Reading the interface of a minibinder for an HTH-type transcriptional regulator

The starting design is an 88-residue minibinder whose three helices lie against a largely helical target, an HTH-type transcriptional regulator from Bacillaceae.

Target sequence: MDIDQNIIANLINTFSQTLEMFDLSSADARLFTILYLNHQPMTLDEMSQTTGKSKTTVNTGIRNLSDLNLVKQVWKKGVRKDLYTTDHALYQCFMSTYINKWLGHTVNQEESLAKIKAQLASQYKDELIVNKLNEMIAFHTSLKNSFAQMKPTT

Starting design: MSPRSLFMAHAFLVMQFVQQVRDDAPMETIDKQFDAAEQIYDAFVDSVELIPDPSEFDLKMLDNAEKLYDLLVEIYELVKEEREREAQ

A model of the two together, with the target as the first chain:
Amino acid sequence: MDIDQNIIANLINTFSQTLEMFDLSSADARLFTILYLNHQPMTLDEMSQTTGKSKTTVNTGIRNLSDLNLVKQVWKKGVRKDLYTTDHALYQCFMSTYINKWLGHTVNQEESLAKIKAQLASQYKDELIVNKLNEMIAFHTSLKNSFAQMKPTT
Amino acid sequence: MSPRSLFMAHAFLVMQFVQQVRDDAPMETIDKQFDAAEQIYDAFVDSVELIPDPSEFDLKMLDNAEKLYDLLVEIYELVKEEREREAQ
């Protein structure tokens, strides 16, 4: 499916802003997002033309992103210039690691809420508090299931 | 879970959804990815609403997450229209 160019531009701007909020520079965040969305490896010249930044600026950004393991250099037969891409396997490994951390956290929260609910039921009953605990448990159960569904199938 | 963690999870789930749409993933996969991204967005909004005195950063997270959610929904509706047309 070909996504509209206006939607792509909005995605690039918005996701770049997300990355900036996590300590990437504006230039590095934008460069990463453009590389991620391009599907094909890019040369420094191609990145410079697409971003509108100097080749020196792009080269600095690529070094910064490589130091963070977010981009890699690749080789293509017949192409003498260096090519760079986001590693989709690295992106999937990052998402799996992040998903596993959140799954573990969600399971721990679900267990903690269940213990609190059991303690309240044995000591006194407040229908409002118990209903709130049930809602919180259901929320964490839903998150757990969503994270479990997002694991890569290979 | 902290609002910052949910914010980042939402952002990456939206981008993974976009990648699956561009890779022509099966509609079942796209539906599941949309549901996960929406559920995390809802959890994020709820987590920020629990903050008694949200910071400027918290409000920027809300604005950014809402923009990504709006794009997620827009793309999802377009994918559904395309897949329904192809089924005729």

Binder helix 1 presents mostly nonpolar side chains to the target's F15, T18, F22 and Y91, and its far end reaches target L37 and H39. Helix 3 follows the target from M21 back to M1, while helix 2 meets it around F139 and F147. All structures and outcomes here come from computational prediction and scoring of the interface, with nothing measured. Mutations always refer to the binder.

What happens when E74Q removes a negative charge from helix 3?

Result: Predicted binding is about the same, and the starting design stays. Binder E74 rests against target I7, whereas glutamine only grazes it, so this contact seems to contribute little.

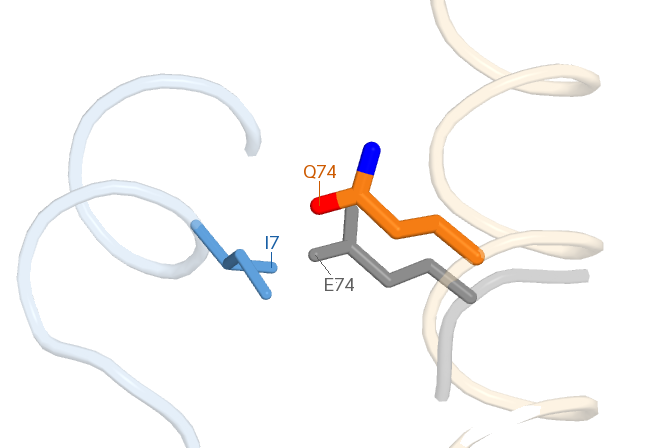
E74Q beside target I7, with the old side chain gray, the new one orange and target residues blue. The close-ups each come from a single predicted structure, whose polar contacts are dashed; the text goes by what most predictions agree on, which may be fewer bonds.

How does the design respond to M15V, a shorter, branched side chain in helix 1?

Result: The mutant is level by the score and is set aside. Valine keeps methionine's contacts with target F15 and Y36 but falls short of L37, and binder R22 loses its hydrogen bond to that residue's backbone. New contacts with target F94, Y98 and W102 may compensate.

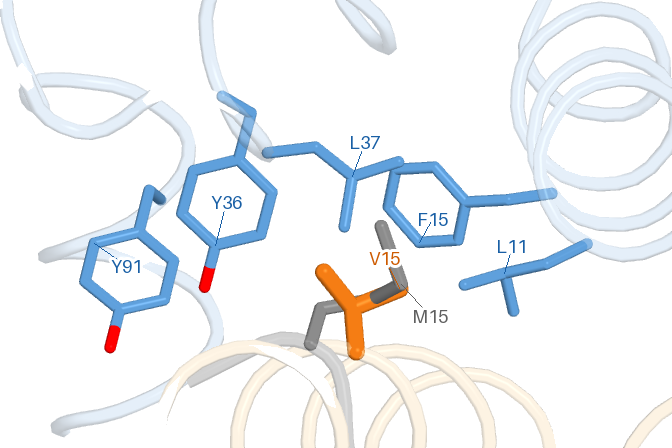
M15V with target L11, F15, Y36, L37 and Y91.

What does A9E, adding length and charge in helix 1, do?

Result: It is predicted to bind better and becomes the best design so far. Alanine has no consistent partner, while glutamate lies against target Y91, plausibly using its methylene groups to cover the ring. Binder Q19 also gains contact with target Y36 and a hydrogen bond to its backbone, so part of the benefit may be indirect.

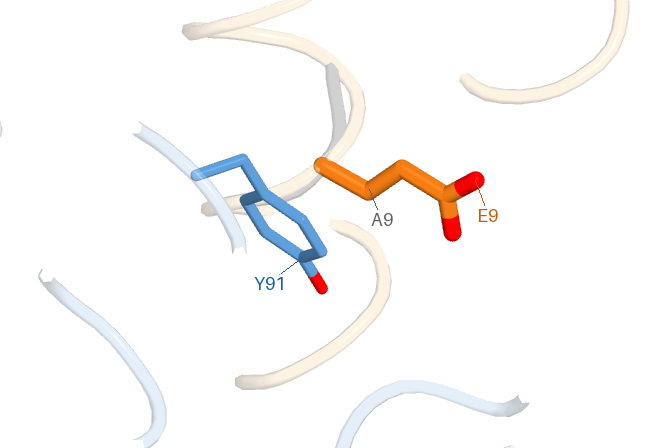
A9E beside target Y91.

Does it matter if R4K exchanges one positive residue for another early in helix 1?

Result: No real change in binding is expected, and arginine stays. Lysine still meets target F22 but lacks arginine's contact with target M150, which appears dispensable.

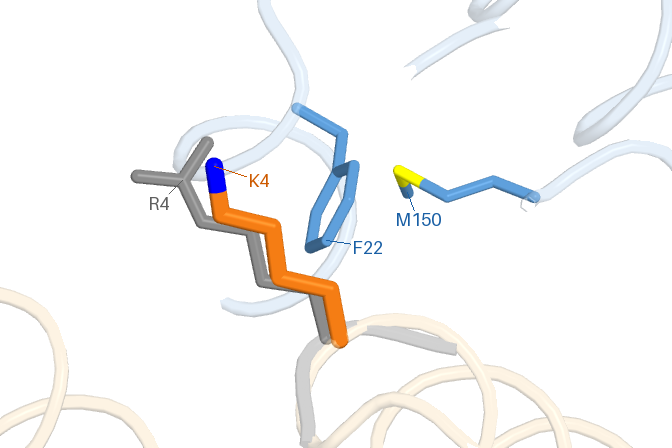
R4K with target F22 and M150.

What follows when F57V takes an aromatic ring out of helix 3?

Result: The complex is predicted to be about as stable, and the mutation is not kept. Binder positions 57 and 61 both lose touch with target M21, suggesting that covering this methionine matters little.

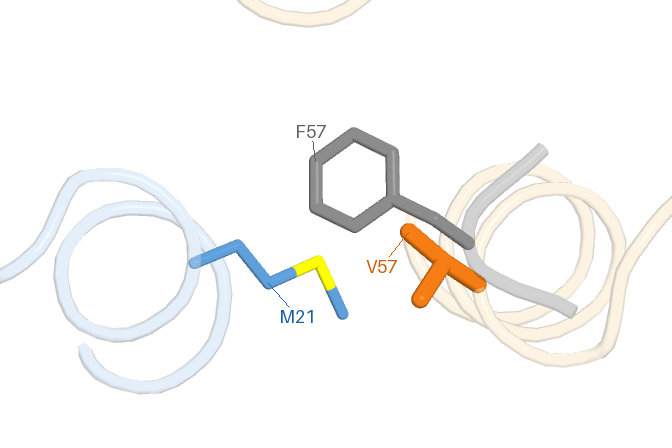
F57V beside target M21.

How do E9M, Q19K and R22Q fare together in helix 1?

Result: By the score they make no appreciable difference, so none is adopted. Binder position 9 trades target Y91 for F147. Lysine keeps the hydrogen bond to the target's Y36 backbone and adds one to the N38 backbone. Glutamine retains the bond to target L37 but gives up the I3 contact and the bond to H39. Gains and losses may cancel.

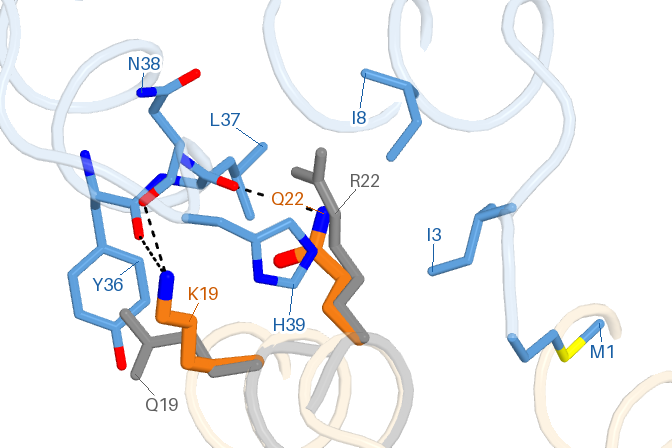
R22Q and Q19K with target I3, Y36, L37, N38 and H39.

What comes of A11L, a larger nonpolar residue in the middle of helix 1?

Result: The mutant is predicted to bind far worse and is dropped. Binder A11 sits directly against target F15 and T18, and with leucine the binder can no longer be placed reliably. The likely reason is that a space suited to a methyl group cannot take three more carbons.

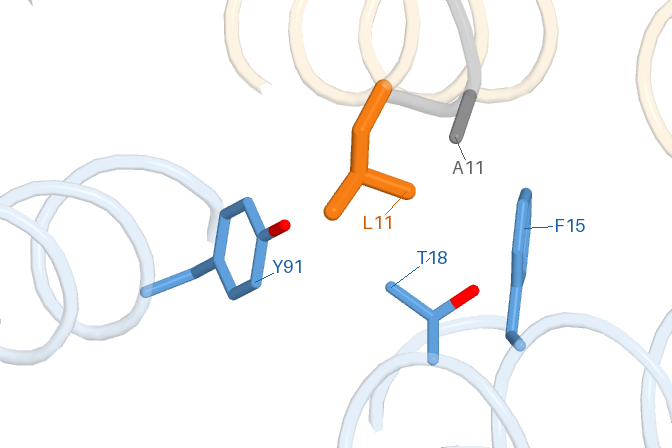
A11L with target F15, T18 and Y91.

What if Q19K in helix 1 is combined with M61F and E74F in helix 3?

Result: This set is expected to hurt greatly and is discarded. The original residues meet target Y36, M21 and I7, respectively, but the mutant has no trustworthy bound arrangement to compare. Since Q19K is tolerated in an earlier combination, the bulky phenylalanines are the likelier cause, though neither is tested alone.

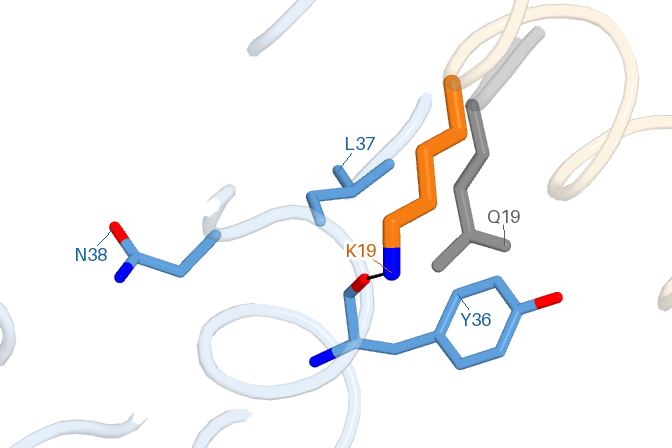
Q19K with target Y36, L37 and N38.

How does the interface take K67E, a charge reversal in helix 3?

Result: Predicted binding holds steady, and lysine remains. It only skims target T14, and glutamate similarly skims T14 and Q17. Both neighbours are uncharged, which may explain the indifference.

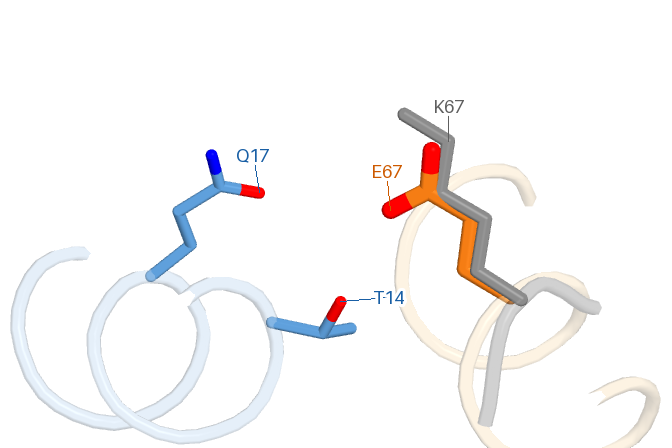
K67E with target T14 and Q17.

What is the effect of E9M and Q20L in helix 1 with I75L in helix 3?

Result: The mutant is far inferior by the score and is rejected. Beforehand, binder E9 meets target Y91, binder I75 meets target I7, and binder Q20 has no regular partner. Afterwards the binding position is uncertain, so contacts cannot explain the drop. The earlier tolerance of E9M points tentatively to the other mutations or to the combination.

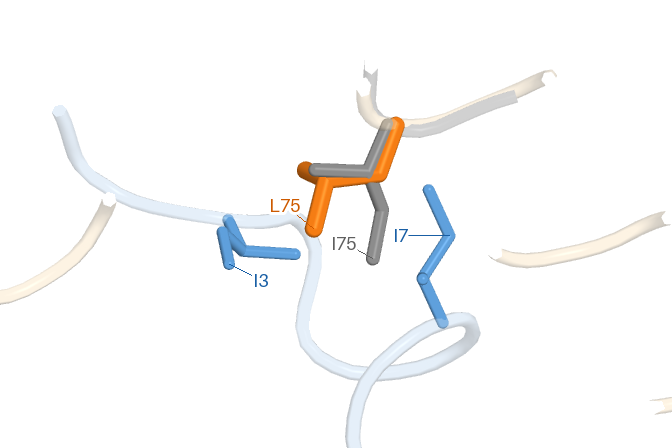
I75L with target I3 and I7.

Where do Q16V and R22Q in helix 1, plus V79K in helix 3, leave the design?

Result: It is predicted to bind about as well, and nothing is carried forward. The new valine makes firmer contact with target H88, and lysine preserves the contact with target M1. Binder Q22 still reaches target I3 but lacks arginine's hydrogen bonds to L37 and H39, so those bonds seem either minor or offset.

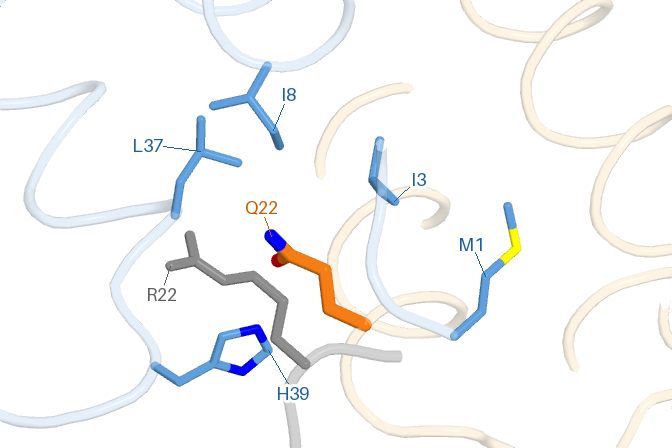
R22Q with target I3, L37 and H39.

Does E82V, a nonpolar replacement late in helix 3, change anything?

Result: It is expected neither to help nor to hurt, so glutamate stays. Either side chain lies against target M1, which sits at the chain's tip and may adapt easily.

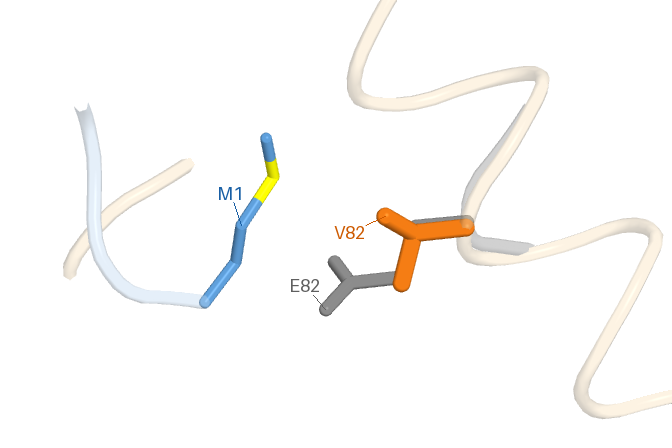
E82V beside target M1.

What about V18A in helix 1, D24H in the following loop and L68A in helix 3?

Result: Together they are predicted to destabilize the complex and are left behind. Binder V18 nestles against target L11 and L37, and binder L68 against target T14, but the alanines hardly reach these partners. Histidine keeps the hydrogen bond to the target's M1 backbone. Lost nonpolar packing is a reasonable explanation, although no mutation is isolated.

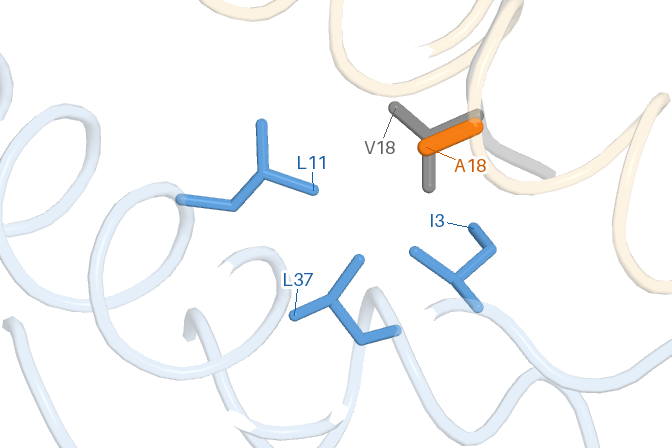
V18A with target I3, L11 and L37.

What happens when F7L replaces a ring in helix 1 with a smaller aliphatic group?

Result: The mutant is superior by the score and is now the best design so far. Phenylalanine touches target T18, M21 and F22, while leucine keeps only T18. However, binder R4 gains a hydrogen bond to target Y98, and binder M8 reaches target L19. Less bulk may let the neighbouring residues settle more favorably.

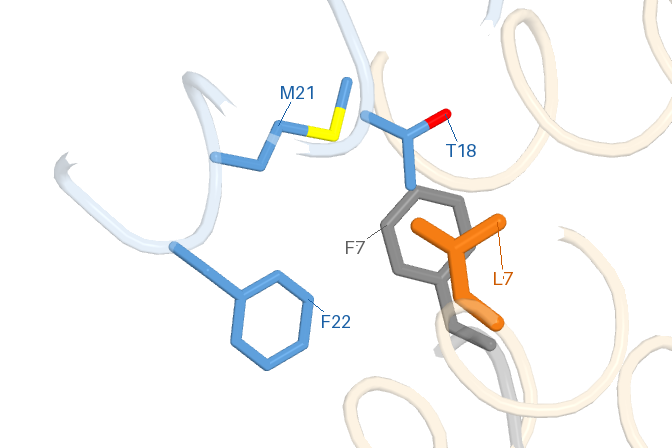
F7L with target T18, M21 and F22.

How does helix 1 respond to R4F, L7V and D23A?

Result: Computed binding is little changed, and the set is not retained. Phenylalanine keeps target F22 and trades the Y98 hydrogen bond for contact with M150. Valine loses target T18, alanine loses the bond to target H39, and binder N64 loses its bonds to target T14 and T18. The contacts do not clearly explain why these losses cost so little.

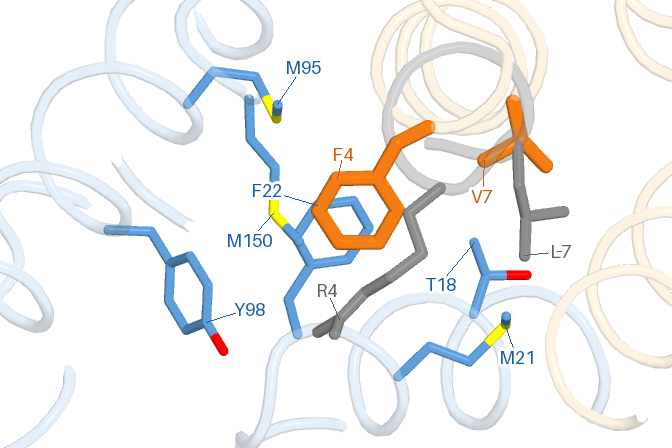
R4F and L7V with target T18, F22, Y98 and M150.

What do M8L and Q19K in helix 1 do alongside L71I in helix 3?

Result: They are predicted to stabilize the complex, and all three join the best design so far. Binder L8 keeps target F22, Y91, F94 and M95 while releasing T18 and L19. Lysine engages target Y36 as glutamine does, and isoleucine still meets target N10 and L11. Leucine's lower flexibility might suit the aromatic patch, but the contacts single out no cause.

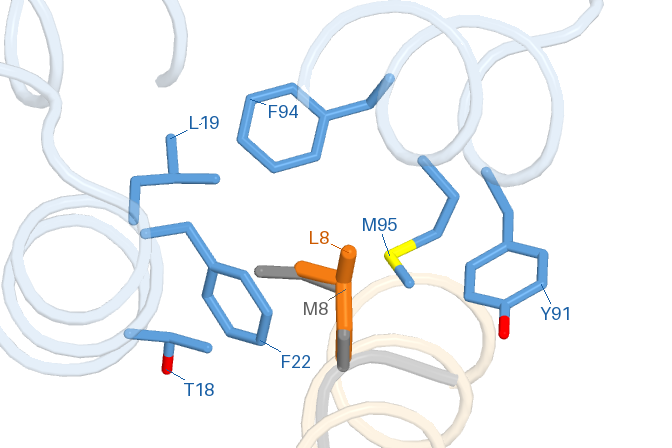
M8L with target T18, L19, F22, Y91, F94 and M95.

What if L8M restores methionine while I75R and E82D alter helix 3?

Result: The mutant is predicted to bind worse and is not kept. Methionine regains target T18 and L19, and arginine forms a salt bridge with target D4 while keeping I7 and losing I3. Aspartate falls short of target M1, and binder V21 loses target M1 and I3, including a backbone hydrogen bond. The cost could lie at position 8, near the target's N-terminus, or both.

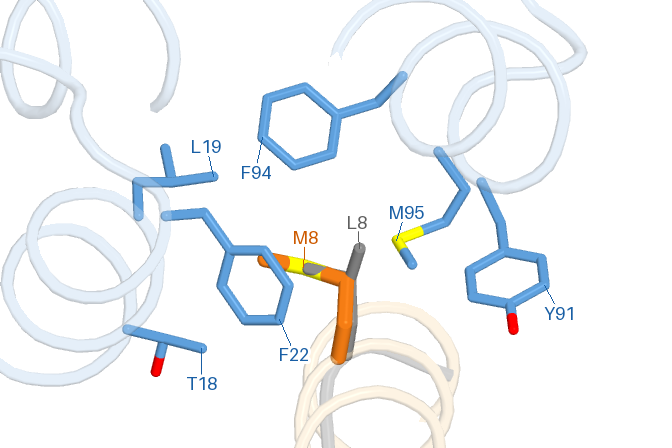
L8M with target T18, L19, F22, Y91, F94 and M95.

How do S5E, R22Q and D23P, at the two ends of helix 1, play out?

Result: The score shows a near tie, leaving the best design so far in place. Glutamate gains firmer contact with target M95, while glutamine and proline give up hydrogen bonds to target L37 and H39. Binder V21 again loses target M1 and I3, which suggests that this loss alone need not be costly.

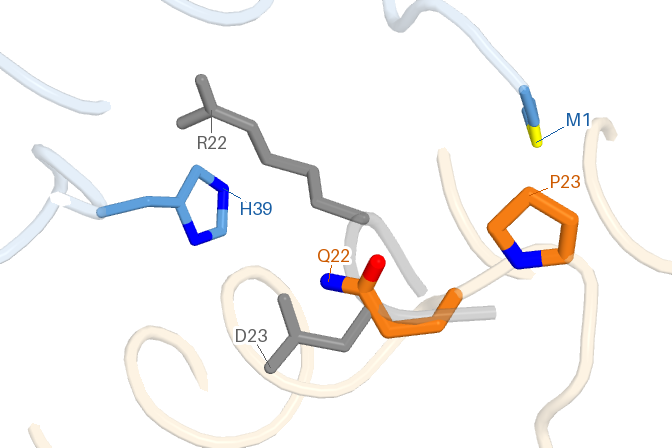
R22Q and D23P with target M1 and H39.

The best design overall carries F7L, M8L, A9E, Q19K and L71I. It is predicted to bind far better than the start, and its interface is modelled with confidence.

Final design: MSPRSLLLEHAFLVMQFVKQVRDDAPMETIDKQFDAAEQIYDAFVDSVELIPDPSEFDLKMLDNAEKLYDILVEIYELVKEEREREAQ

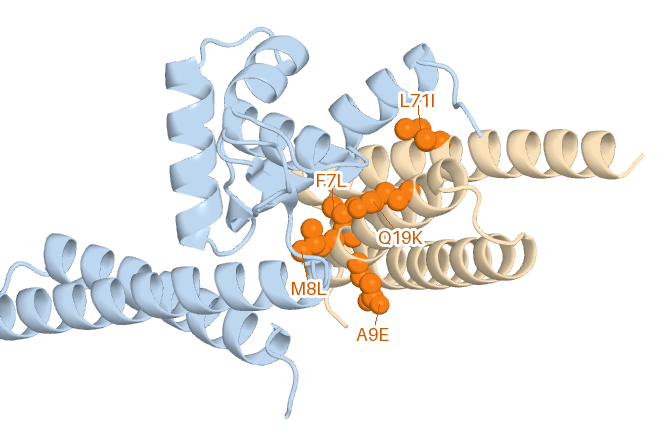
The whole final complex, with the target pale blue, the binder pale orange and side chains that differ from the start as orange spheres.

For this target, the predictions favor a closely fitted nonpolar face on binder helix 1. That means a small alanine at 11 against target F15 and T18, leucine in preference to phenylalanine at 7, and binder L8 and F12 against the aromatic patch around target Y91 and F94. Glutamate at 9, long enough to reach target Y91, is favored over alanine, and either methionine or valine serves at 15. Binder L8, K19 and I71 are supported only as a group.

Along the target's N-terminal helix, the predictions favor keeping substantial nonpolar side chains at binder positions 18, 68, 71 and 75, though this evidence comes from combined mutations. Binder positions 4, 22, 57, 67, 74 and 82 each accept some substitution. The clearest thing to avoid is bulk at 11. The predictions also disfavor the combinations that trim 18 and 68 to alanine, put phenylalanine at 61 and 74, or replace the isoleucine at 75.